Client: The target is a bacterial nuclear transport factor 2 family protein: MTRTEAFEKAWRLAMKGDFTLVDEIYHPDYKATDVTTGIEHNLADDKAVVSSFAEEVTIGPYKTLSESENSLQVHPFSRFKNKEIFNSGKTSITYKEGKIVTQTSTMEDLDYDPSEGQDWNWEDYE

The starting nanobody, numbered sequentially along its chain, is: QVQLQESGGGLVQAGGSLRLSCAASGNTERIVSMGWYRQAPGKEREFVAAIGRKGRTGYADSVKGRFTISRDNAKNTVYLQMNSLKPEDTAVYYCASILTNYWGQGTQVTVSS

Consultant: Every structure and binding outcome here comes from prediction rather than measurement.

Client: The first step changes binder glycine 58 to methionine and leucine 99 to methionine. What happens?

Consultant: It ranks worse, so the starting design remains the parent, the one we build on. In CDR2, Met58 reaches target Ala48 and Ser51. In CDR3, Met99 keeps target Phe53 and Val57 and adds Met107. However, binder Ile98 loses target Val49 and binder Phe47 loses target His41, so the longer side chains may unsettle nearby packing.

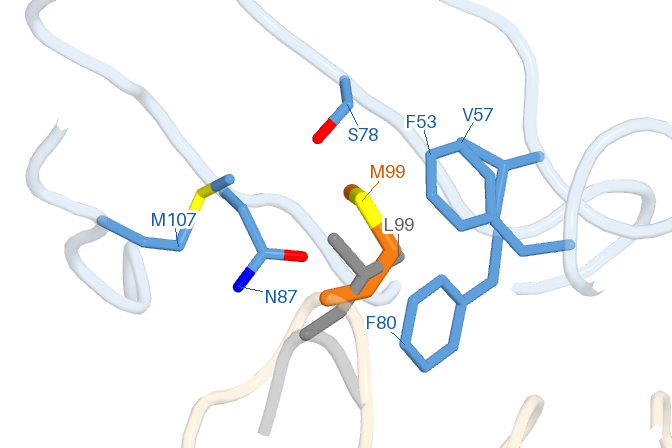
Leucine 99 to methionine, old side chain gray and new orange, is shown with target Phe53, Val57 and Met107 in blue. In every panel, a dashed line is a polar contact in that particular model; the text counts only contacts that most of the models share.

Client: What about glycine 58 to lysine with tyrosine 59 to phenylalanine?

Consultant: That ranks far worse. Both original CDR2 residues only graze target Ala48, and the variant cannot be placed reliably on the target, so contacts offer no explanation.

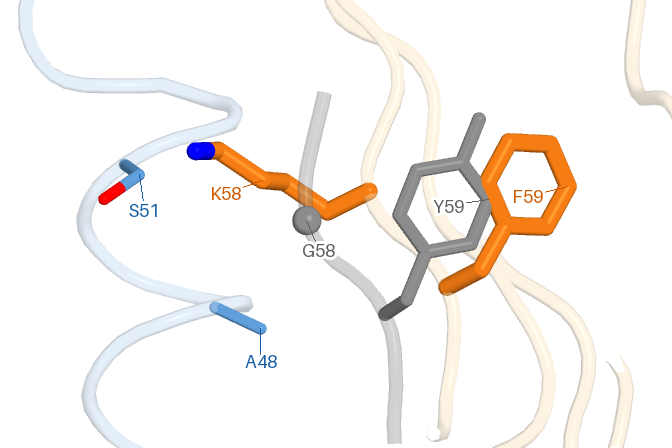
Glycine 58 to lysine and tyrosine 59 to phenylalanine appear with target Ala48 and Ser51.

Client: And valine 32 to serine with arginine 53 to tyrosine?

Consultant: This pair is predicted to boost binding and joins the parent. In CDR1, Ser32 hydrogen-bonds to target Glu56, which valine only rested against, and still touches Phe80. In CDR2, Tyr53 keeps the backbone hydrogen bond to target Glu56 while removing a positive charge near Lys83. Either the polar partner or the reduced repulsion could be responsible.

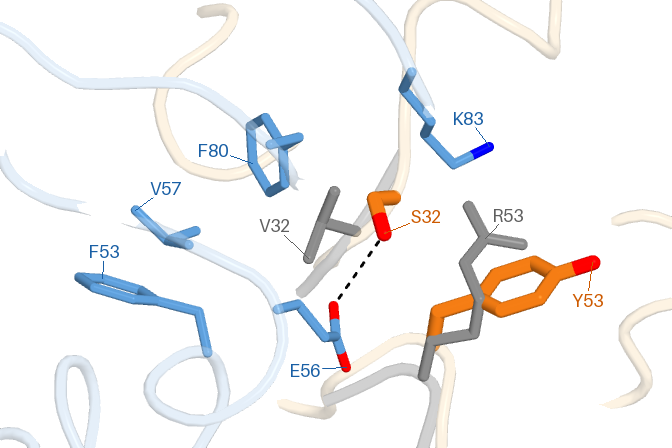
Valine 32 to serine and arginine 53 to tyrosine appear with target Glu56, Phe80 and Lys83.

Client: How do lysine 54 to glycine and threonine 100 to arginine fare?

Consultant: They rank worse and are dropped. Arg100 forms a salt bridge with target Asp109, which threonine hardly reached. But Gly54 has no side chain to lie against target Glu55, and binder Leu99 loses its backbone hydrogen bond to target Asn87. Those losses may outweigh the charge pair.

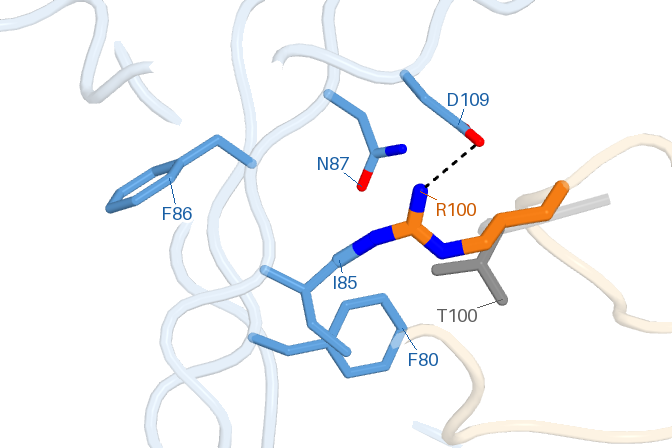
Threonine 100 to arginine is shown with target Asn87 and Asp109.

Client: Suppose we change glutamate 29 to tryptophan and threonine 100 to methionine?

Consultant: The design ranks far worse. Both positions previously made little contact. Now Trp29 meets target Ile85 and bonds through its backbone to Lys83, while Met100 lies against target Phe80 and Ile85. Binder Ile98 loses target Val49, but the contacts do not clearly explain so large a drop.

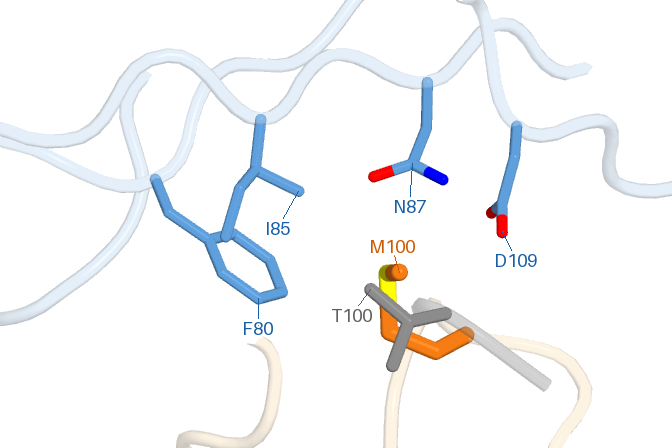
Threonine 100 to methionine is shown with target Phe80 and Ile85.

Client: What comes of arginine 30 to tyrosine and serine 33 to aspartate, both in CDR1?

Consultant: They are predicted to diminish binding sharply. Position 30 stays peripheral. Ser33 hydrogen-bonded to target Glu56, whereas Asp33 puts a negative charge beside that acid, a likely penalty despite new contacts with target Ser52 and Phe53. Binder Ile98 also loses target Phe53, and binder Leu99 loses target Val57 and its bond to Asn87.

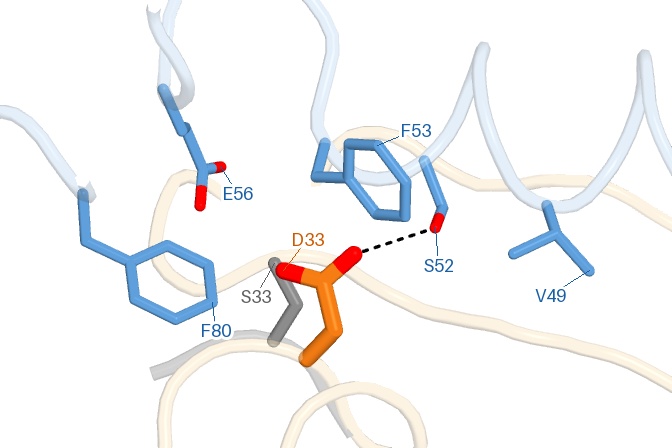
Serine 33 to aspartate appears with target Ser52, Phe53 and Glu56.

Client: And serine 32 to tryptophan with tyrosine 53 to lysine?

Consultant: This step ranks worse. Trp32 still touches target Phe80 and Lys83, but binder positions 32 and 33 both lose their hydrogen bonds to target Glu56. Lys53 keeps its backbone bond, though restoring a positive charge there may be unfavorable.

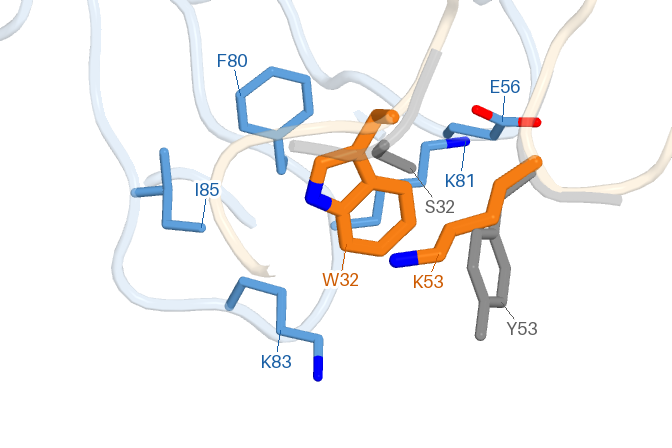
Serine 32 to tryptophan and tyrosine 53 to lysine appear with target Glu56, Phe80 and Lys83.

Client: The next step combines isoleucine 31 to methionine, isoleucine 51 to threonine, isoleucine 98 to alanine and leucine 99 to phenylalanine. How does it compare?

Consultant: It ranks far worse than the parent. Ala98 scarcely reaches target Val49 and Phe53, which isoleucine covered, and Met31 loses the backbone bond to target Lys83. Phe99 keeps leucine's hydrophobic partners but loses the backbone bond to target Asn87, while position 51 remains marginal. Uncovering the nonpolar patch is plausibly costly, though no substitution is isolated.

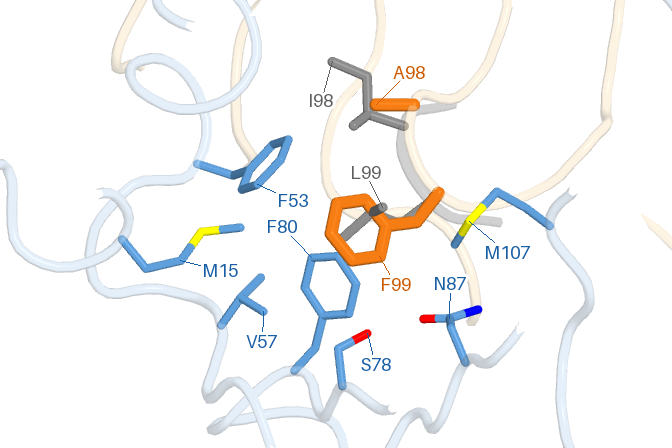
Leucine 99 to phenylalanine and isoleucine 98 to alanine appear with target Phe53, Val57 and Phe80.

Client: What about serine 33 to alanine and threonine 57 to alanine?

Consultant: The pair ranks better and is carried forward. Ala33 trades serine's hydrogen bond to target Glu56 for contact with Phe53 and Phe80, suggesting that a methyl group suits these aromatic surroundings. Position 57 still only brushes target Ser52. Binder Ala50 gains target Val49, although binder Ser32 loses its bond to target Glu56 and binder Arg56 its salt bridge with target Glu55.

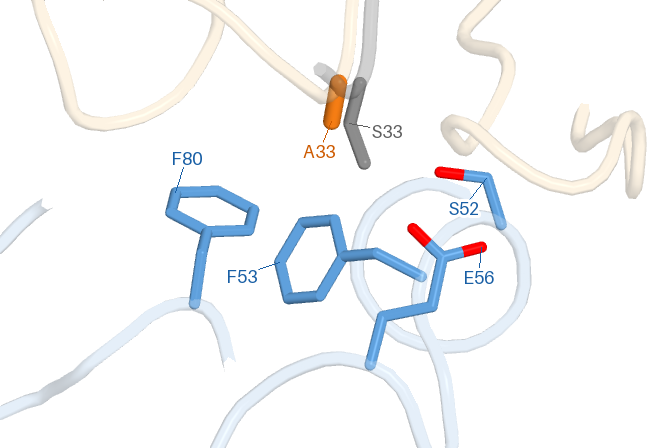
Serine 33 to alanine is shown with target Phe53, Glu56 and Phe80.

Client: Then isoleucine 31 to glutamate and alanine 50 to threonine?

Consultant: These are predicted to diminish binding greatly. Thr50 keeps target Val49 and adds a hydrogen bond to Ser52. However, Glu31 loses the backbone bond to target Lys83, and binder Ile98 comes away from target Phe53. Placing an acid near that lysine yields no salt bridge.

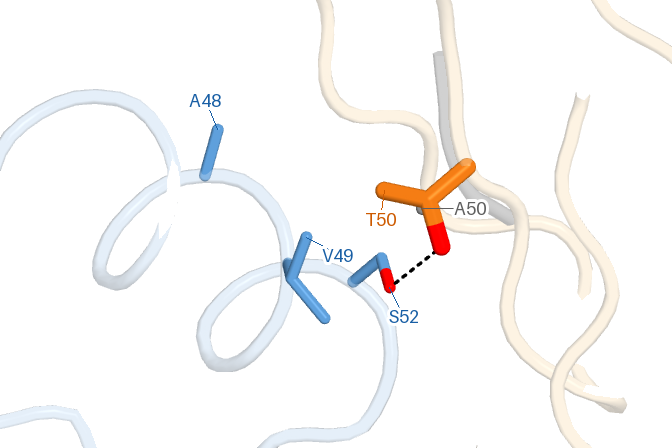
Alanine 50 to threonine appears with target Val49 and Ser52.

Client: How about lysine 54 to asparagine with tyrosine 59 to phenylalanine?

Consultant: The ranking is essentially unchanged, so the parent stays. Asn54 keeps lysine's contacts with target Glu56 and adds a side-chain hydrogen bond, while Phe59, like tyrosine, skims target Ala48. Phenylalanine seems tolerated here, which points tentatively to Lys58 as the problem in the second step.

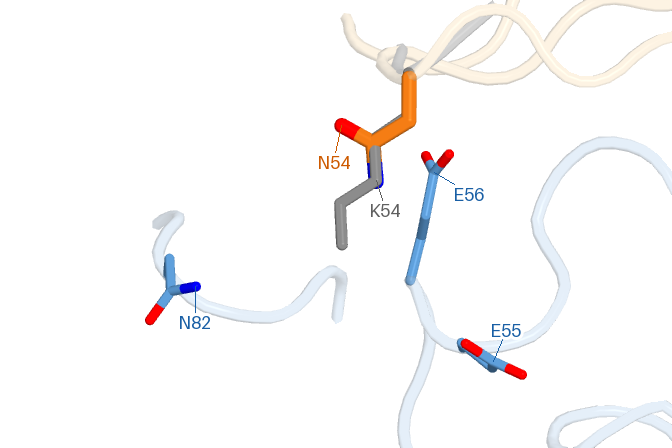
Lysine 54 to asparagine is shown with target Glu55 and Glu56.

Client: And tyrosine 59 to lysine with isoleucine 98 to proline?

Consultant: That ranks far worse. Position 59 stays marginal, but Pro98 loses target Phe53, retaining only Val49. Binder Ile31, Ala33 and Ala50 also lose contacts with target Lys83, Phe80 and Val49, respectively. Proline's constrained backbone may alter how the loops sit.

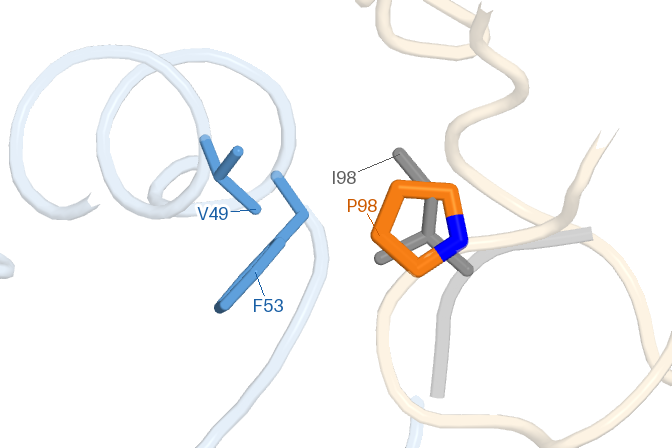
Isoleucine 98 to proline appears with target Val49 and Phe53.

Client: What follows from isoleucine 31 to proline and glycine 52 to serine?

Consultant: Predicted binding diminishes steeply. Pro31 loses the backbone bond to target Lys83. Binder Gly52 bonded backbone to backbone with target Ser52, and its replacement merely rests against that residue, suggesting little room for a side chain. The salt bridge from binder Arg30 to target Asp109 also disappears.

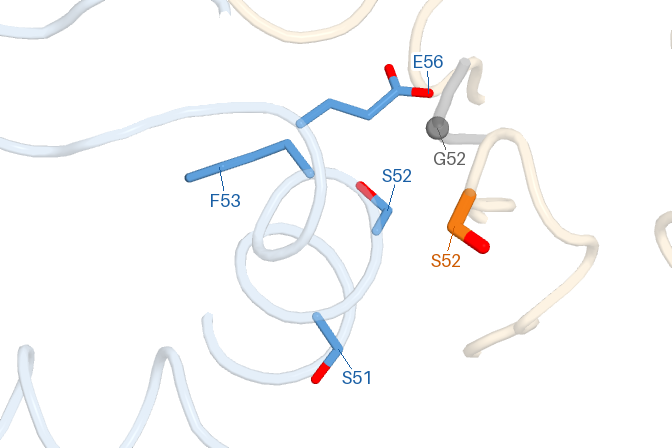
Binder glycine 52 to serine is shown with target Ser52, Phe53 and Glu56.

Client: What about tyrosine 59 to tryptophan and leucine 99 to glutamate?

Consultant: The variant ranks worse. Even tryptophan hardly reaches target Ala48. Glu99 keeps target Phe53 and hydrogen-bonds to Ser78 and, through its backbone, Asn87, but gives up Phe80. Those bonds probably cannot repay the cost of putting a charge among nonpolar residues.

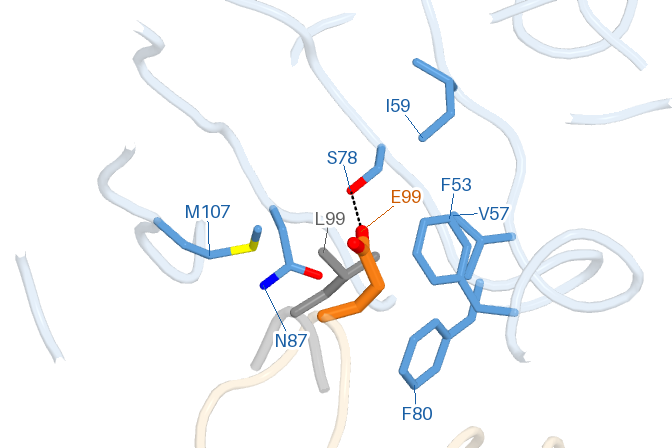
Leucine 99 to glutamate appears with target Phe53, Ser78, Phe80 and Asn87.

Client: Now take arginine 30 to leucine, alanine 50 to serine, tyrosine 53 to glycine and arginine 56 to leucine. Where does that land?

Consultant: It ranks about level with the parent and is not kept. Leu30 gives up the salt bridge to target Asp109, and Leu56 keeps target Ser52 but loses Ser51. Ser50 adds a hydrogen bond to target Ser52, so gains and losses may cancel. Gly53 preserves the backbone bond to target Glu56, which evidently needs no aromatic ring.

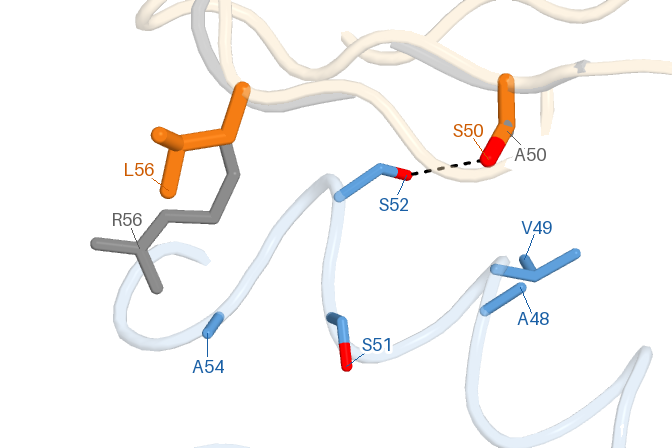
Arginine 56 to leucine and alanine 50 to serine appear with target Val49, Ser51 and Ser52.

Client: And glutamate 29 to aspartate, arginine 30 to aspartate, arginine 56 to lysine and threonine 100 to arginine?

Consultant: Together they rank better and become the parent. Where threonine simply touched target Asp109, Arg100 forms a salt bridge, replacing the one lost at binder position 30, and hydrogen-bonds to the backbone of target Phe86 and Leu110. Binder Asn101 gains bonds to target Met107 and Asp109. Asp29 and Asp30 are peripheral, and Lys56 retains target Ser51 and Ser52.

Arg100 ranked worse alongside Gly54 in an earlier parent, so context seems to matter. Removing Arg30 may leave the target's acid free for it, but that is an inference.

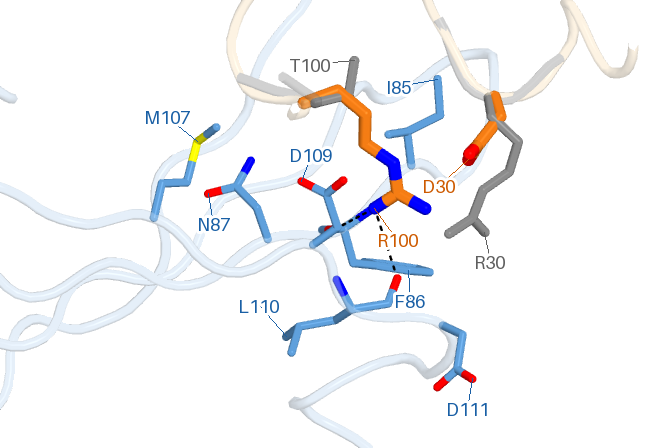
Threonine 100 to arginine and arginine 30 to aspartate appear with target Phe86, Asp109 and Leu110.

Client: What about glycine 52 to tryptophan with isoleucine 98 to leucine?

Consultant: It ranks far worse. In the parent, Gly52 bonds to the backbone of target Ser52 and Ile98 lies against target Phe53. The variant has no dependable predicted arrangement, so crowding by tryptophan is only a plausible guess.

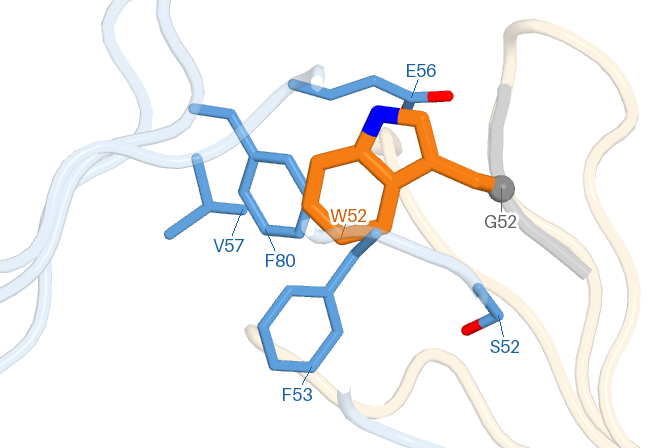
Glycine 52 to tryptophan is overlaid on the parent's pose with target Ser52, Phe53 and Glu56.

Client: Which design ranks best overall?

Consultant: The one from step sixteen, which ranks far better than the start and has a confidently predicted interface. It carries Asp29, Asp30, Ser32, Ala33, Tyr53, Lys56, Ala57 and Arg100: QVQLQESGGGLVQAGGSLRLSCAASGNTDDISAMGWYRQAPGKEREFVAAIGYKGKAGYADSVKGRFTISRDNAKNTVYLQMNSLKPEDTAVYYCASILRNYWGQGTQVTVSS

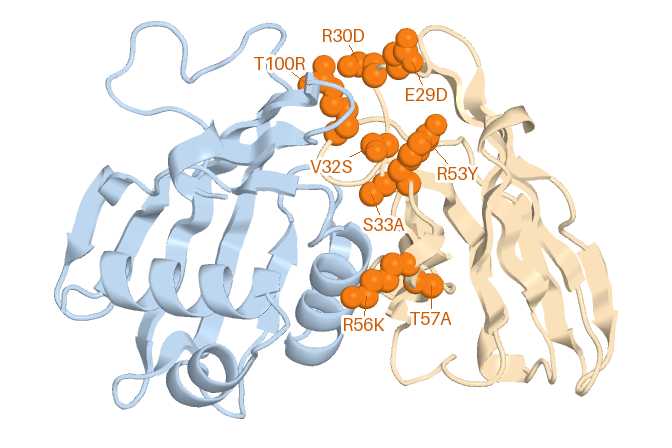
The whole complex shows the target in pale blue and the binder in pale orange, with side chains that differ from the start as orange spheres.

Client: So what does this target want from a binder?

Consultant: The predictions favor a hydrophobic center, with binder Ile98 on target Phe53 and binder Leu99 among target Phe53, Val57, Phe80 and Met107. Small, uncharged residues at binder positions 32 and 33 fit against target Phe80. The framework contributes too: its Tyr37, Arg45 and Trp103 meet target Ile39, and its Phe47 covers target Ala48 and Val49.

Around that center, they favor backbone hydrogen bonds from binder Ile31 to target Lys83, binder Gly52 to target Ser52, and binder positions 53 and 54 to target Glu56. In the company of the other step sixteen substitutions, they also favor binder Arg100, which joins Asn101 in engaging target Asp109.

They disfavor acids at binder positions 33 and 99, added bulk at 52 and 58, and replacing Ile31 or Ile98. Since these substitutions all come in combinations, individual blame is uncertain, but new contacts at the edge rarely seem to make up for disturbing the hydrophobic center or its surrounding backbone bonds.